Antibody interface review: a polymer-forming cytoskeletal protein

An arginine projects from a strand of the target, close to two glutamates, and aromatic side chains from both antibody chains lie against it in the starting model. The target is a polymer-forming cytoskeletal protein from an Armatimonadota bacterium, and the binder is an antibody Fv. All structures here are predicted, and all outcomes are computed from their interfaces rather than measured.

Target sequence: MRHSRAGERMAILKRGGLAAGQADTLIGKHSAFDGKLKATGSVRIEGSFRGELTGDANIVIGDSGRVEANMQGKNIILAGEVRGNITASGRTEITASGKLYGDLKTKSLVIDDGAVFQGACITEETTRVSSPKQDVA

Starting design: VH: QVQLQQPGAELVKPGASVKVSCKASGYSFTFYSIYWVKQRPGQGLEWIGRIGMGSGNTNYNQKFKGKATLTVDKSSSTAYMQLSSLTSEDSAVYYCAIEDMRFFSGLEYWGQGTSVTVSS VL: DIVMTQSQKFMSTSVGDRVSVTCKASQNVYVFVAWYQQKPGQSPKALIYSASTRYSGVPDRFTGSGSGTDFTLTISNVQSEDLAEYFCQQYLPQSTTFGAGTKLELK

Here is the predicted structure of the unmutated complex.
């Protein structure tokens, strides 16, 4: 019973761009935004974005998304194309269609076959010494 | 089919200002930026600034801050560049060019250029 | 500012030749380089963007290559109408700069 819940959460995260249940901000495929966006909720970009994107939550760049911005977020899924530097406090995944031109700071990075990443990646090496039993929240 | 129309020439006095137009036709230009580029005789190309046709947001080459002011009139799909406090250093051909912000492309379409001559 | 250096101001060629125009960026510009052709008295004409992608209508004899700092425009089977000046451009989000140009001359 308990082990299936972690799998469901991972499946939901991997499908987050399609499920879209938590997207507070959507820039649709036929839309363009030029400015600074600060969001405390999740952001999904399927269209064009130029400027700055400062988020506290998950960011999904869909495969039609074209972003020219420095971005800050929690977990980031890149299926589209980004020009700029990314800071993620959590995990970043660059899918097979994803392209990143810029530097990436993230806790962990997953790059699918076919993805393009040109830039430096800095992963935070945690020096956290954790008790084996109490890491789970 | 995208076309940019600029006046061919402007003759102006030192110390005056000039406003150069760039009229876009062909499509709705909501997703376009207009770039302005300077070319002195026998020299290369120098970026002045850009302006979003939909947003009106500007971004200037630092060298041209205080010299150039970019505006748009959305209803006529016309971008303007005003050059102030003209000197002989401002004598050049000035181009407008289009960037489609939906793509990471360069400057696909160029106007024919406006020759600004600053003459005492 | 990112300096775009075209080390050759002039290049001599003949019809039918293959020539390569080079452009070096002072820092990483990834693939965001465009190439333009300019003939005397005319505005620049767009040839290549994203280092290697031709604009619609540009002949196949124009090819672009490179990434990072080193970029090349290659003209195979040079035609008389290709005798012009060629400019590279970096177009990163904050600013854009052009190379000083390379003039292709008939020899």
């Amino acid at each position: 019973m308990r082990h299936s819940r972690a799998g469901e959460r991972m499946a939901i995260l991997k499908r987050g761009g399609l499920a879209a249940g938590q997207a507070d901000t959507l820039i649709g495929k036929h839309s363009a935004f030029d400015g600074k966006l600060k969001a405390t909720g999740s952001v999904r970009i399927e269209g064009s974005f130029r400027g700055e994107l400062t988020g506290d939550a998950n960011i999904v760049i869909g495969d039609s998304g074209r972003v020219e911005a420095n971005m800050q977020g929690k977990n980031i899924i890149l299926a589209g194309e980004v020009r700029g530097n990314i800071t993620a406090s959590g995990r970043t995944e660059i899918t097979a269609s994803g392209k990143l031109y810029g530097d990436l700071k993230t806790k962990s990075l997953v790059i699918d076959d076919g993805a393009v990443f040109q830039g430096a990646c800095i992963t935070e090496e945690t020096t956290r010494v954790s008790s084996p039993k109490q890491d789970v929240a | 089919q995208v076309q940019l129309q600029q006046p061919g020439a402007e003759l102006v006095k030192p110390g005056a200002s000039v406003k150069v137009s760039c009229k876009a036709s062909g499509y709705s230009f909501t997703f376009y930026s207009i770039y302005w580029v300077k070319q002195r005789p026998g020299q290369g190309l120098e970026w002045i600034g850009r302006i979003g046709m939909g947003s009106g947001n500007t971004n200037y080459n630092q060298k041209f801050k205080g010299k150039a002011t970019l505006t748009v009139d959305k209803s006529s799909s016309t971008a303007y560049m005003q050059l102030s406090s003209l000197t002989s250093e401002d004598s050049a051909v000035y181009y407008c060019a289009i960037e489609d912000m939906r793509f990471f492309s360069g400057l696909e379409y160029w106007g024919q250029g406006t020759s600004v001559t600053v003459s005492s | 500012d990112i300096v775009m250096t075209q080390s050759q101001k002039f290049m001599s060629t003949s019809v039918g030749d293959r020539v390569s125009v080079t452009c070096k960026a002072s820092q990483n510009v990834y693939v965001f380089v465009a190439w333009y052709q300019q003939k005397p008295g005319q505005s620049p004409k767009a040839l290549i963007y994203s280092a290697s992608t031709r604009y619609s209508g540009v002949p196949d004899r124009f090819t672009g290559s490179g990434s990072g700092t080193d970029f090349t425009l290659t003209i195979s089977n040079v035609q008389s109408e290709d005798l012009a000046e060629y400019f590279c451009q970096q177009y990163l989000p904050q600013s854009t700069t052009f190379g000083a140009g390379t003039k292709l001359e008939l020899k």

Numbering is sequential along each chain and follows no antibody scheme. That arginine is target R83. The light chain starts over it and target Y101, while the heavy chain covers target A32, D34 and R50 and reaches toward R83 with CDR-H3. Each design is made from, and compared with, the best so far, called the incumbent.

Design 1. The binder carrying light-chain Y30R and Y91W is predicted to underperform the incumbent by a wide margin. In the incumbent, light-chain Y30 rests against target Y101, G102 and Q118, and light-chain Y91 makes a backbone hydrogen bond to target R83. The variant cannot be placed reliably, so its contacts are unknown. Losing one ring or enlarging the other could spoil the fit, and neither mutation is kept.

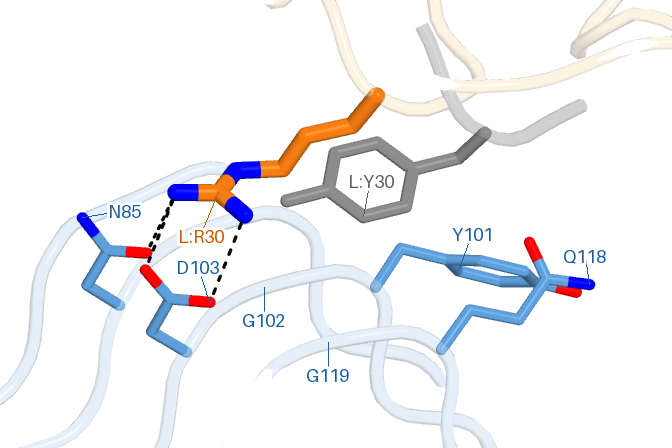
Light-chain Y30R, with the old side chain gray, the new one orange, and target residues including Y101, G102 and Q118 blue. Dashes in these pictures mark polar contacts in a single prediction; the discussion ignores those that don't recur across predictions.

Design 2. Set against the incumbent, the variant with heavy-chain F29S and R102L and light-chain V31Y is expected to bind far more weakly. Beforehand, heavy-chain F29 has no persistent target contact, heavy-chain R102 only grazes target S48 and R66, and light-chain V31 sits against target Y101. No trustworthy complex emerges afterward. Crowding by the new tyrosine is possible, but the contacts cannot identify the cause, and the starting design stays.

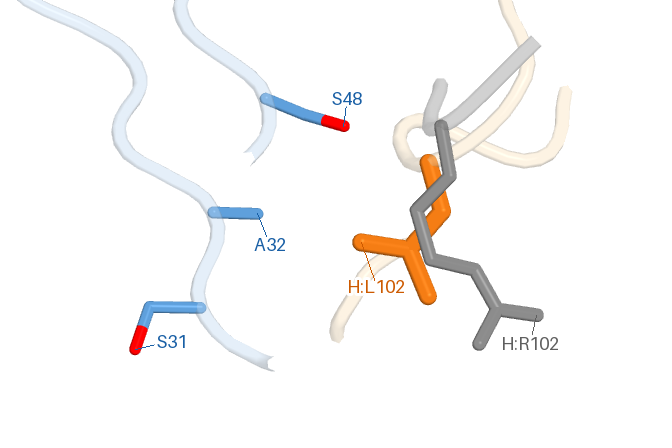
Heavy-chain R102L beside target S31, A32 and S48.

Design 3. Per the model, light-chain V31K probably boosts affinity. This CDR-L1 lysine keeps the valine's packing against target Y101 and adds a salt bridge to target E81. Lysine plausibly suits the spot because its hydrocarbon stem can lie along a ring while its charged tip reaches a carboxylate. As the only mutation, it earns the credit, and this design becomes the incumbent.

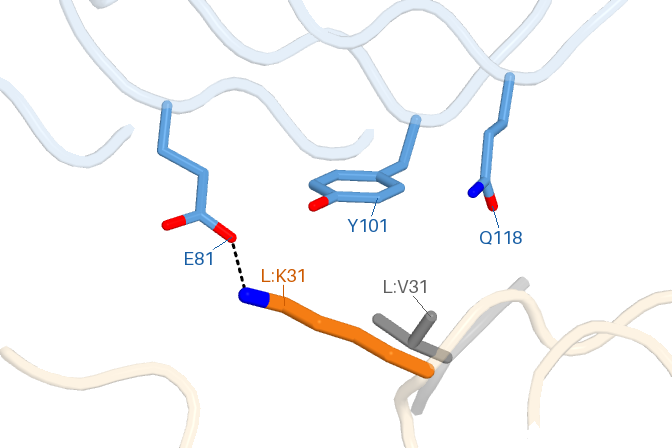
Light-chain V31K with target E81, Y101 and Q118.

Design 4. Adding heavy-chain F31S and R102H should make binding much weaker. The serine still meets target A32 and gains a hydrogen bond to its backbone. The histidine hydrogen-bonds to target S48, which the arginine only brushed. Elsewhere in CDR-H3, heavy-chain M101 loses its packing against target D34 and R50, while heavy-chain F103 settles onto target S48, F49 and R50. That rearrangement may cost more than the new bonds return, and the pair is dropped.

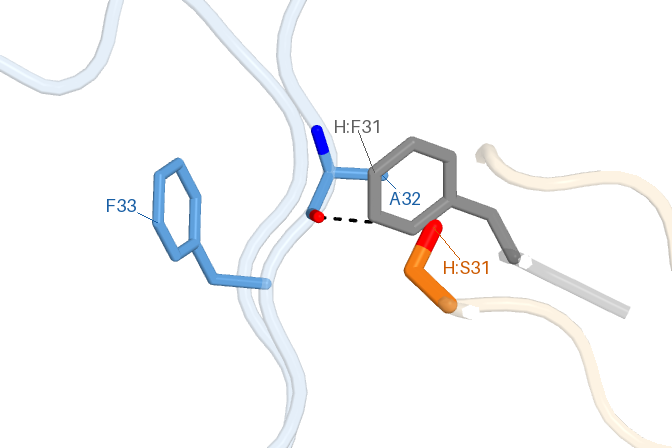
Heavy-chain F31S next to target A32 and F33.

Design 5. For heavy-chain F104Y with light-chain F32Y, the predicted binding outlook is strongly negative. In the incumbent, heavy-chain F104 lies across target R66, V67, E81 and R83, and light-chain F32 meets target R83 and Y101. The variant has no dependable bound arrangement. Burying a hydroxyl without a partner is costly and might explain this, though either tyrosine could be responsible. The incumbent stands.

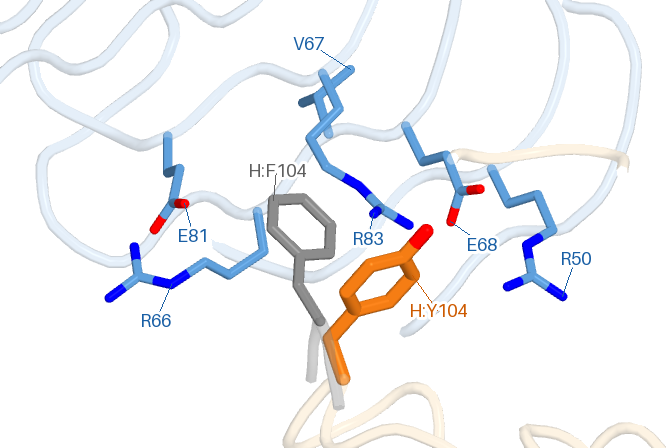
Heavy-chain F104Y, overlaid on the earlier design's pose, with target R66, V67, E81 and R83.

Design 6. When heavy-chain F31Y and S55T are modeled, the complex is destabilized. The tyrosine contacts target A32 as the phenylalanine did. The threonine stays against target D34 but lacks the serine's hydrogen bond to it, perhaps because its methyl group turns the hydroxyl away. That loss is a plausible cause, though not an isolated one. Heavy-chain F104 gains contact with target E68, but the design is set aside.

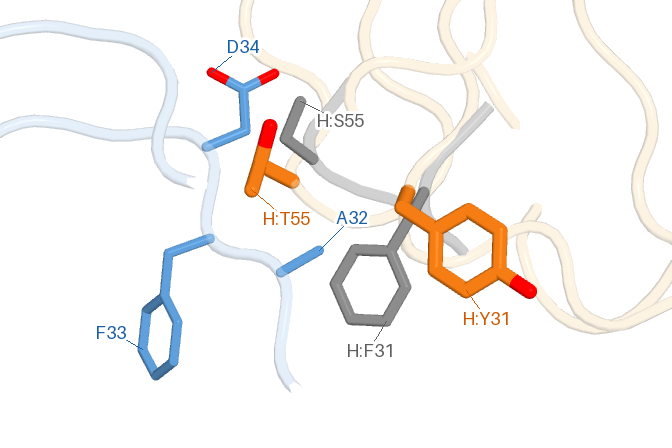
Heavy-chain F31Y and S55T along target A32, F33 and D34.

Design 7. With heavy-chain F29S, R102H and F104L, the binder is predicted to fall far short of the incumbent. Of the replaced residues, only heavy-chain F104 is substantially engaged, over the target patch containing R66 and R83. The model finds no convincing placement for the variant, so the loss cannot be traced to one mutation. The combination is not carried forward.

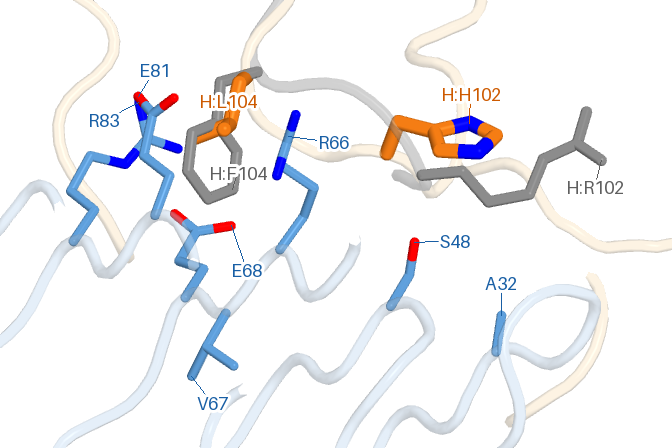
Heavy-chain F104L and R102H with target residues including S48, R66 and R83.

Design 8. Compared with the incumbent, the variant with heavy-chain R102H and light-chain P93M is expected to bind tighter. The histidine only skims target S48. The methionine keeps the proline's contacts with target E68 and R83 and extends to A69 and G84. Nearby, light-chain L92 now lies against target R83, and light-chain Q94 meets target R50 and makes a backbone hydrogen bond to target E68, although heavy-chain F104 leaves target E81. Replacing a rigid proline may let CDR-L3 settle closer, but the histidine's share is unknown. Both mutations enter the incumbent.

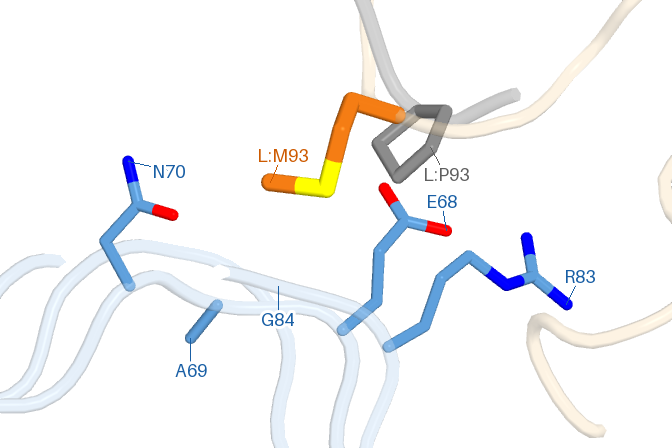
Light-chain P93M with target E68, A69, R83 and G84.

Design 9. According to the model, heavy-chain N57T with light-chain L92V probably leaves affinity about the same. The threonine preserves the hydrogen bond to the backbone of target D34 and adds packing there. The valine gives up the leucine's backbone hydrogen bond and close contact with target R83, and light-chain Y30 loses target G102. Gains and losses may cancel, and the incumbent remains.

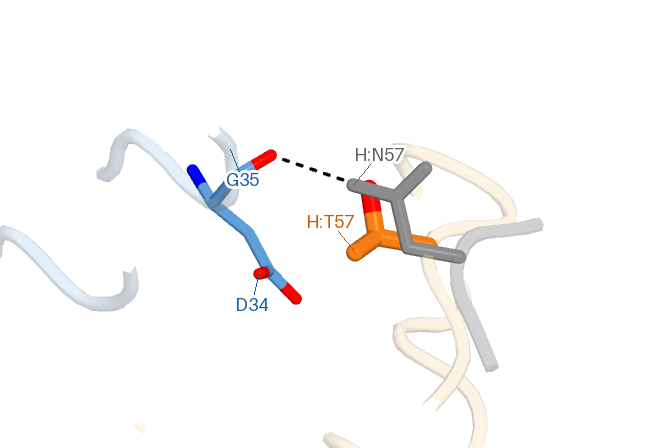
Heavy-chain N57T beside target D34 and G35.

Design 10. Introducing heavy-chain F31M and light-chain F32W should make little difference to binding. Each keeps its predecessor's partners: target A32 for the methionine, and target R83 and Y101 for the tryptophan. Heavy-chain F103 picks up contacts with target F49, E68 and R83, with no net benefit. Light-chain position 32 appears to have room for a larger ring, but neither mutation is adopted.

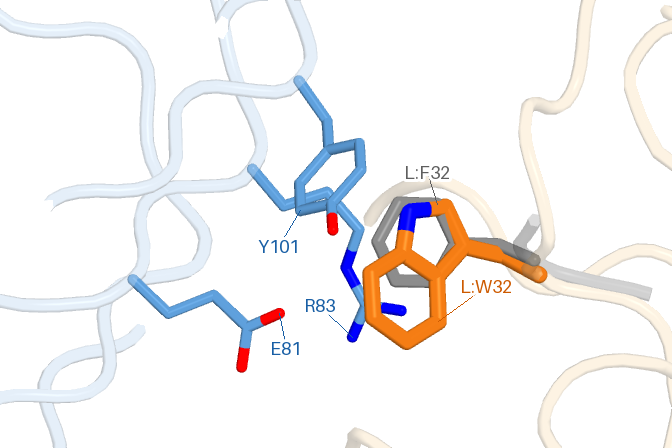
Light-chain F32W with target E81, R83 and Y101.

Design 11. Light-chain M93Q with Q94Y has a sharply negative computed outlook. The new glutamine retains target E68 but loses the methionine's reach to target A69, R83 and G84. The tyrosine keeps the backbone hydrogen bond to target E68 but leaves target R50. Light-chain L92 also loses packing against target R83, and light-chain Y30 trades target G102 for a hydrogen bond to the backbone of target Q118. Thinner packing across CDR-L3 is the likely cost, and the incumbent holds.

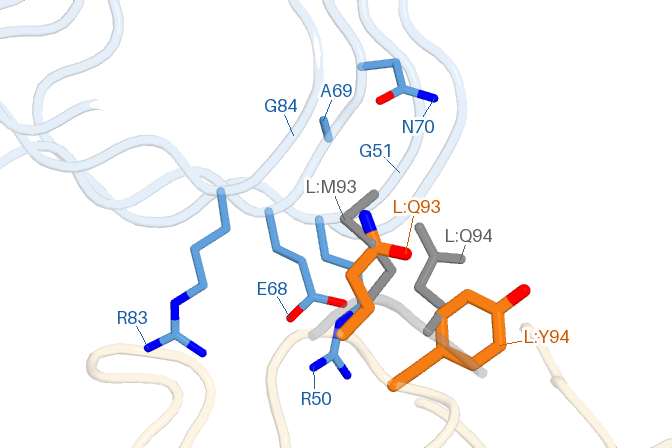
Light-chain M93Q and Q94Y with target residues including R50, E68, A69 and R83.

Design 12. When heavy-chain F103T and F104L are modeled, the complex is stabilized. The threonine replaces a ring with no lasting target contact and lightly brushes target R66. The leucine gives up packing against target R66 and V67 and makes a backbone hydrogen bond to target R83. Heavy-chain M101 and H102 both gain backbone hydrogen bonds to target S48. Smaller side chains may let the CDR-H3 backbone approach the strands. Both mutations join the incumbent, although F104L was part of the poor result in design 7, which suggests its surroundings matter.

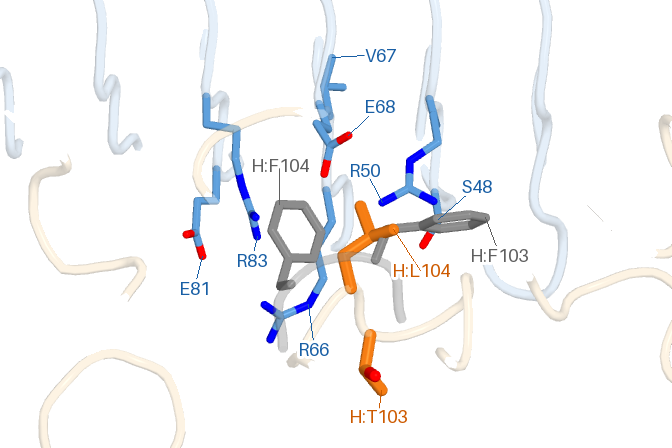
Heavy-chain F103T and F104L with target residues including S48, R66, V67 and R83.

Design 13. The binder carrying heavy-chain M101L is predicted to match the incumbent. Leucine preserves the backbone hydrogen bond to target S48 and the packing against target R50, but no longer reaches target D34. That last contact therefore seems dispensable. The incumbent keeps its methionine.

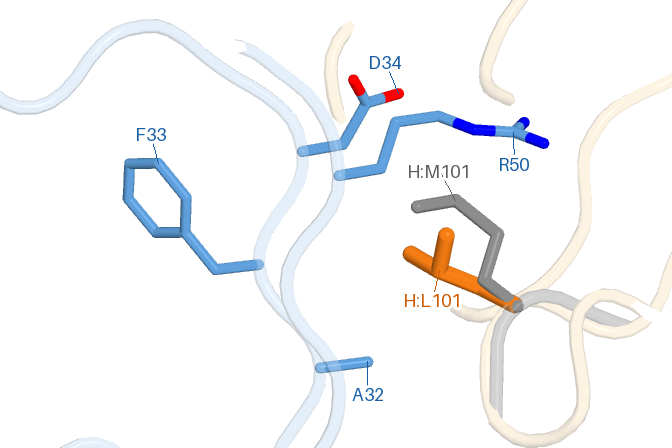
Heavy-chain M101L near target A32, D34 and R50.

Design 14. Against the incumbent, the heavy-chain F29S, F31S and M101L variant is expected to bind tighter. Heavy-chain position 29 stays off the target, S31 only grazes target A32, and L101 behaves as in design 13. Heavy-chain H102 exchanges its backbone hydrogen bond to target S48 for packing against target S31, and light-chain M93 loses target E68. Since the leucine alone was neutral, removing one or both CDR-H1 rings probably matters, though the contacts do not clearly explain the gain. This design becomes the incumbent.

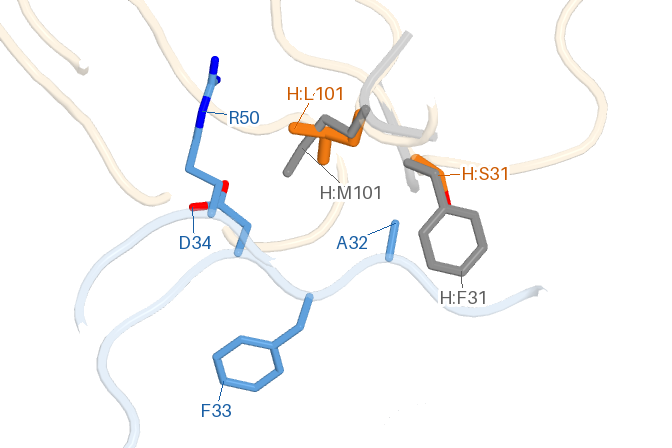
Heavy-chain M101L and F31S with target A32, F33, D34 and R50.

Design 15. Per the model, the reversion heavy-chain L101M probably does not alter affinity. Methionine regains target D34 while keeping the leucine's interactions with target S48 and R50. The two side chains again look interchangeable, which points to one or both serines as the source of the gain in design 14. Leucine stays.

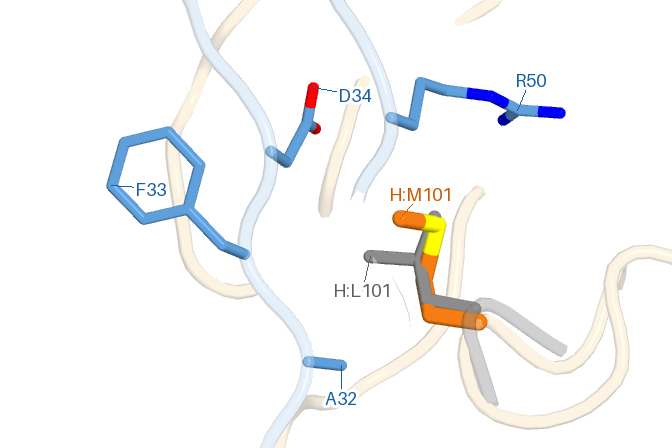
Heavy-chain L101M near target A32, D34 and R50.

Design 16. Adding heavy-chain R50S and light-chain Y91D should leave binding about the same. The serine is out of contact, which removes the salt bridge to target D34 and the packing against target R50, but also a close approach between positive charges. The aspartate keeps the backbone hydrogen bond to target R83 without the tyrosine's packing. Heavy-chain S55 loses packing against target D34, while heavy-chain H102 regains target S48 and light-chain M93 and Q94 regain target E68 and R50, respectively. Relieved repulsion and recovered contacts may offset the losses, and the incumbent is unchanged.

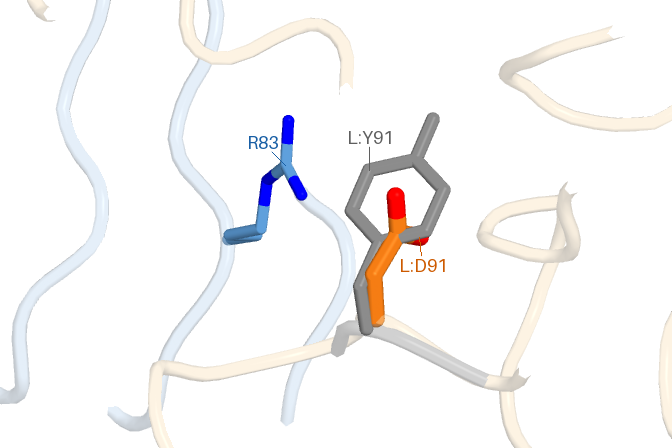
Light-chain Y91D beside target R83.

The best overall is design 14, which has a confidently modeled interface and is predicted to bind far better than the start. It carries heavy-chain F29S, F31S, M101L, R102H, F103T and F104L, with light-chain V31K and P93M.

Final design: VH: QVQLQQPGAELVKPGASVKVSCKASGYSSTSYSIYWVKQRPGQGLEWIGRIGMGSGNTNYNQKFKGKATLTVDKSSSTAYMQLSSLTSEDSAVYYCAIEDLHTLSGLEYWGQGTSVTVSS VL: DIVMTQSQKFMSTSVGDRVSVTCKASQNVYKFVAWYQQKPGQSPKALIYSASTRYSGVPDRFTGSGSGTDFTLTISNVQSEDLAEYFCQQYLMQSTTFGAGTKLELK

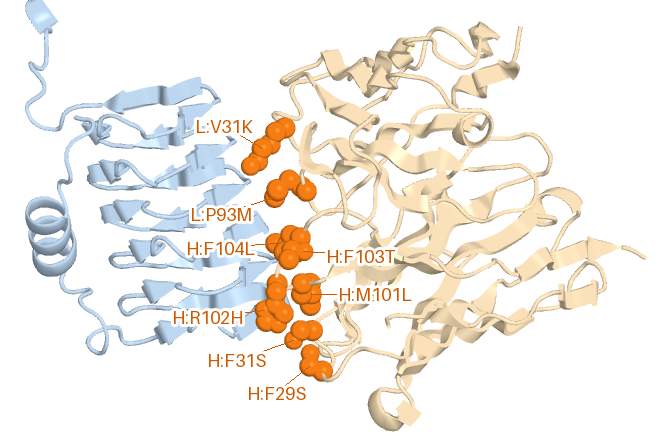
The whole final complex, with the target pale blue, the binder pale orange, and side chains that differ from the start as orange spheres.

The predictions favor a binder that surrounds target R83 with packing from light-chain F32, Y91, L92 and M93, and with backbone hydrogen bonds from light-chain Y91 and heavy-chain L104. The clearest single preference is lysine at light-chain 31, which pairs with target E81 and joins light-chain Y30 and F32 against target Y101. Across the site, heavy-chain E99 and Y35 hold target R50, though neither is varied, and heavy-chain S55 and N57 supply hydrogen bonds to target D34. Heavy-chain 101 accepts leucine or methionine, and heavy-chain R50 appears replaceable, at least alongside light-chain Y91D.

The predictions also favor smaller residues than phenylalanine at heavy-chain 29, 31, 103 and 104, but only in context: every mutation from the poor designs 4 and 7 appears in the best one. The changes to avoid, each judged only as a pair, are arginine and tryptophan at light-chain 30 and 91, tyrosines at heavy-chain 104 and light-chain 32, tyrosine and threonine at heavy-chain 31 and 55, and glutamine and tyrosine at light-chain 93 and 94, where a long hydrophobic side chain followed by glutamine fares much better.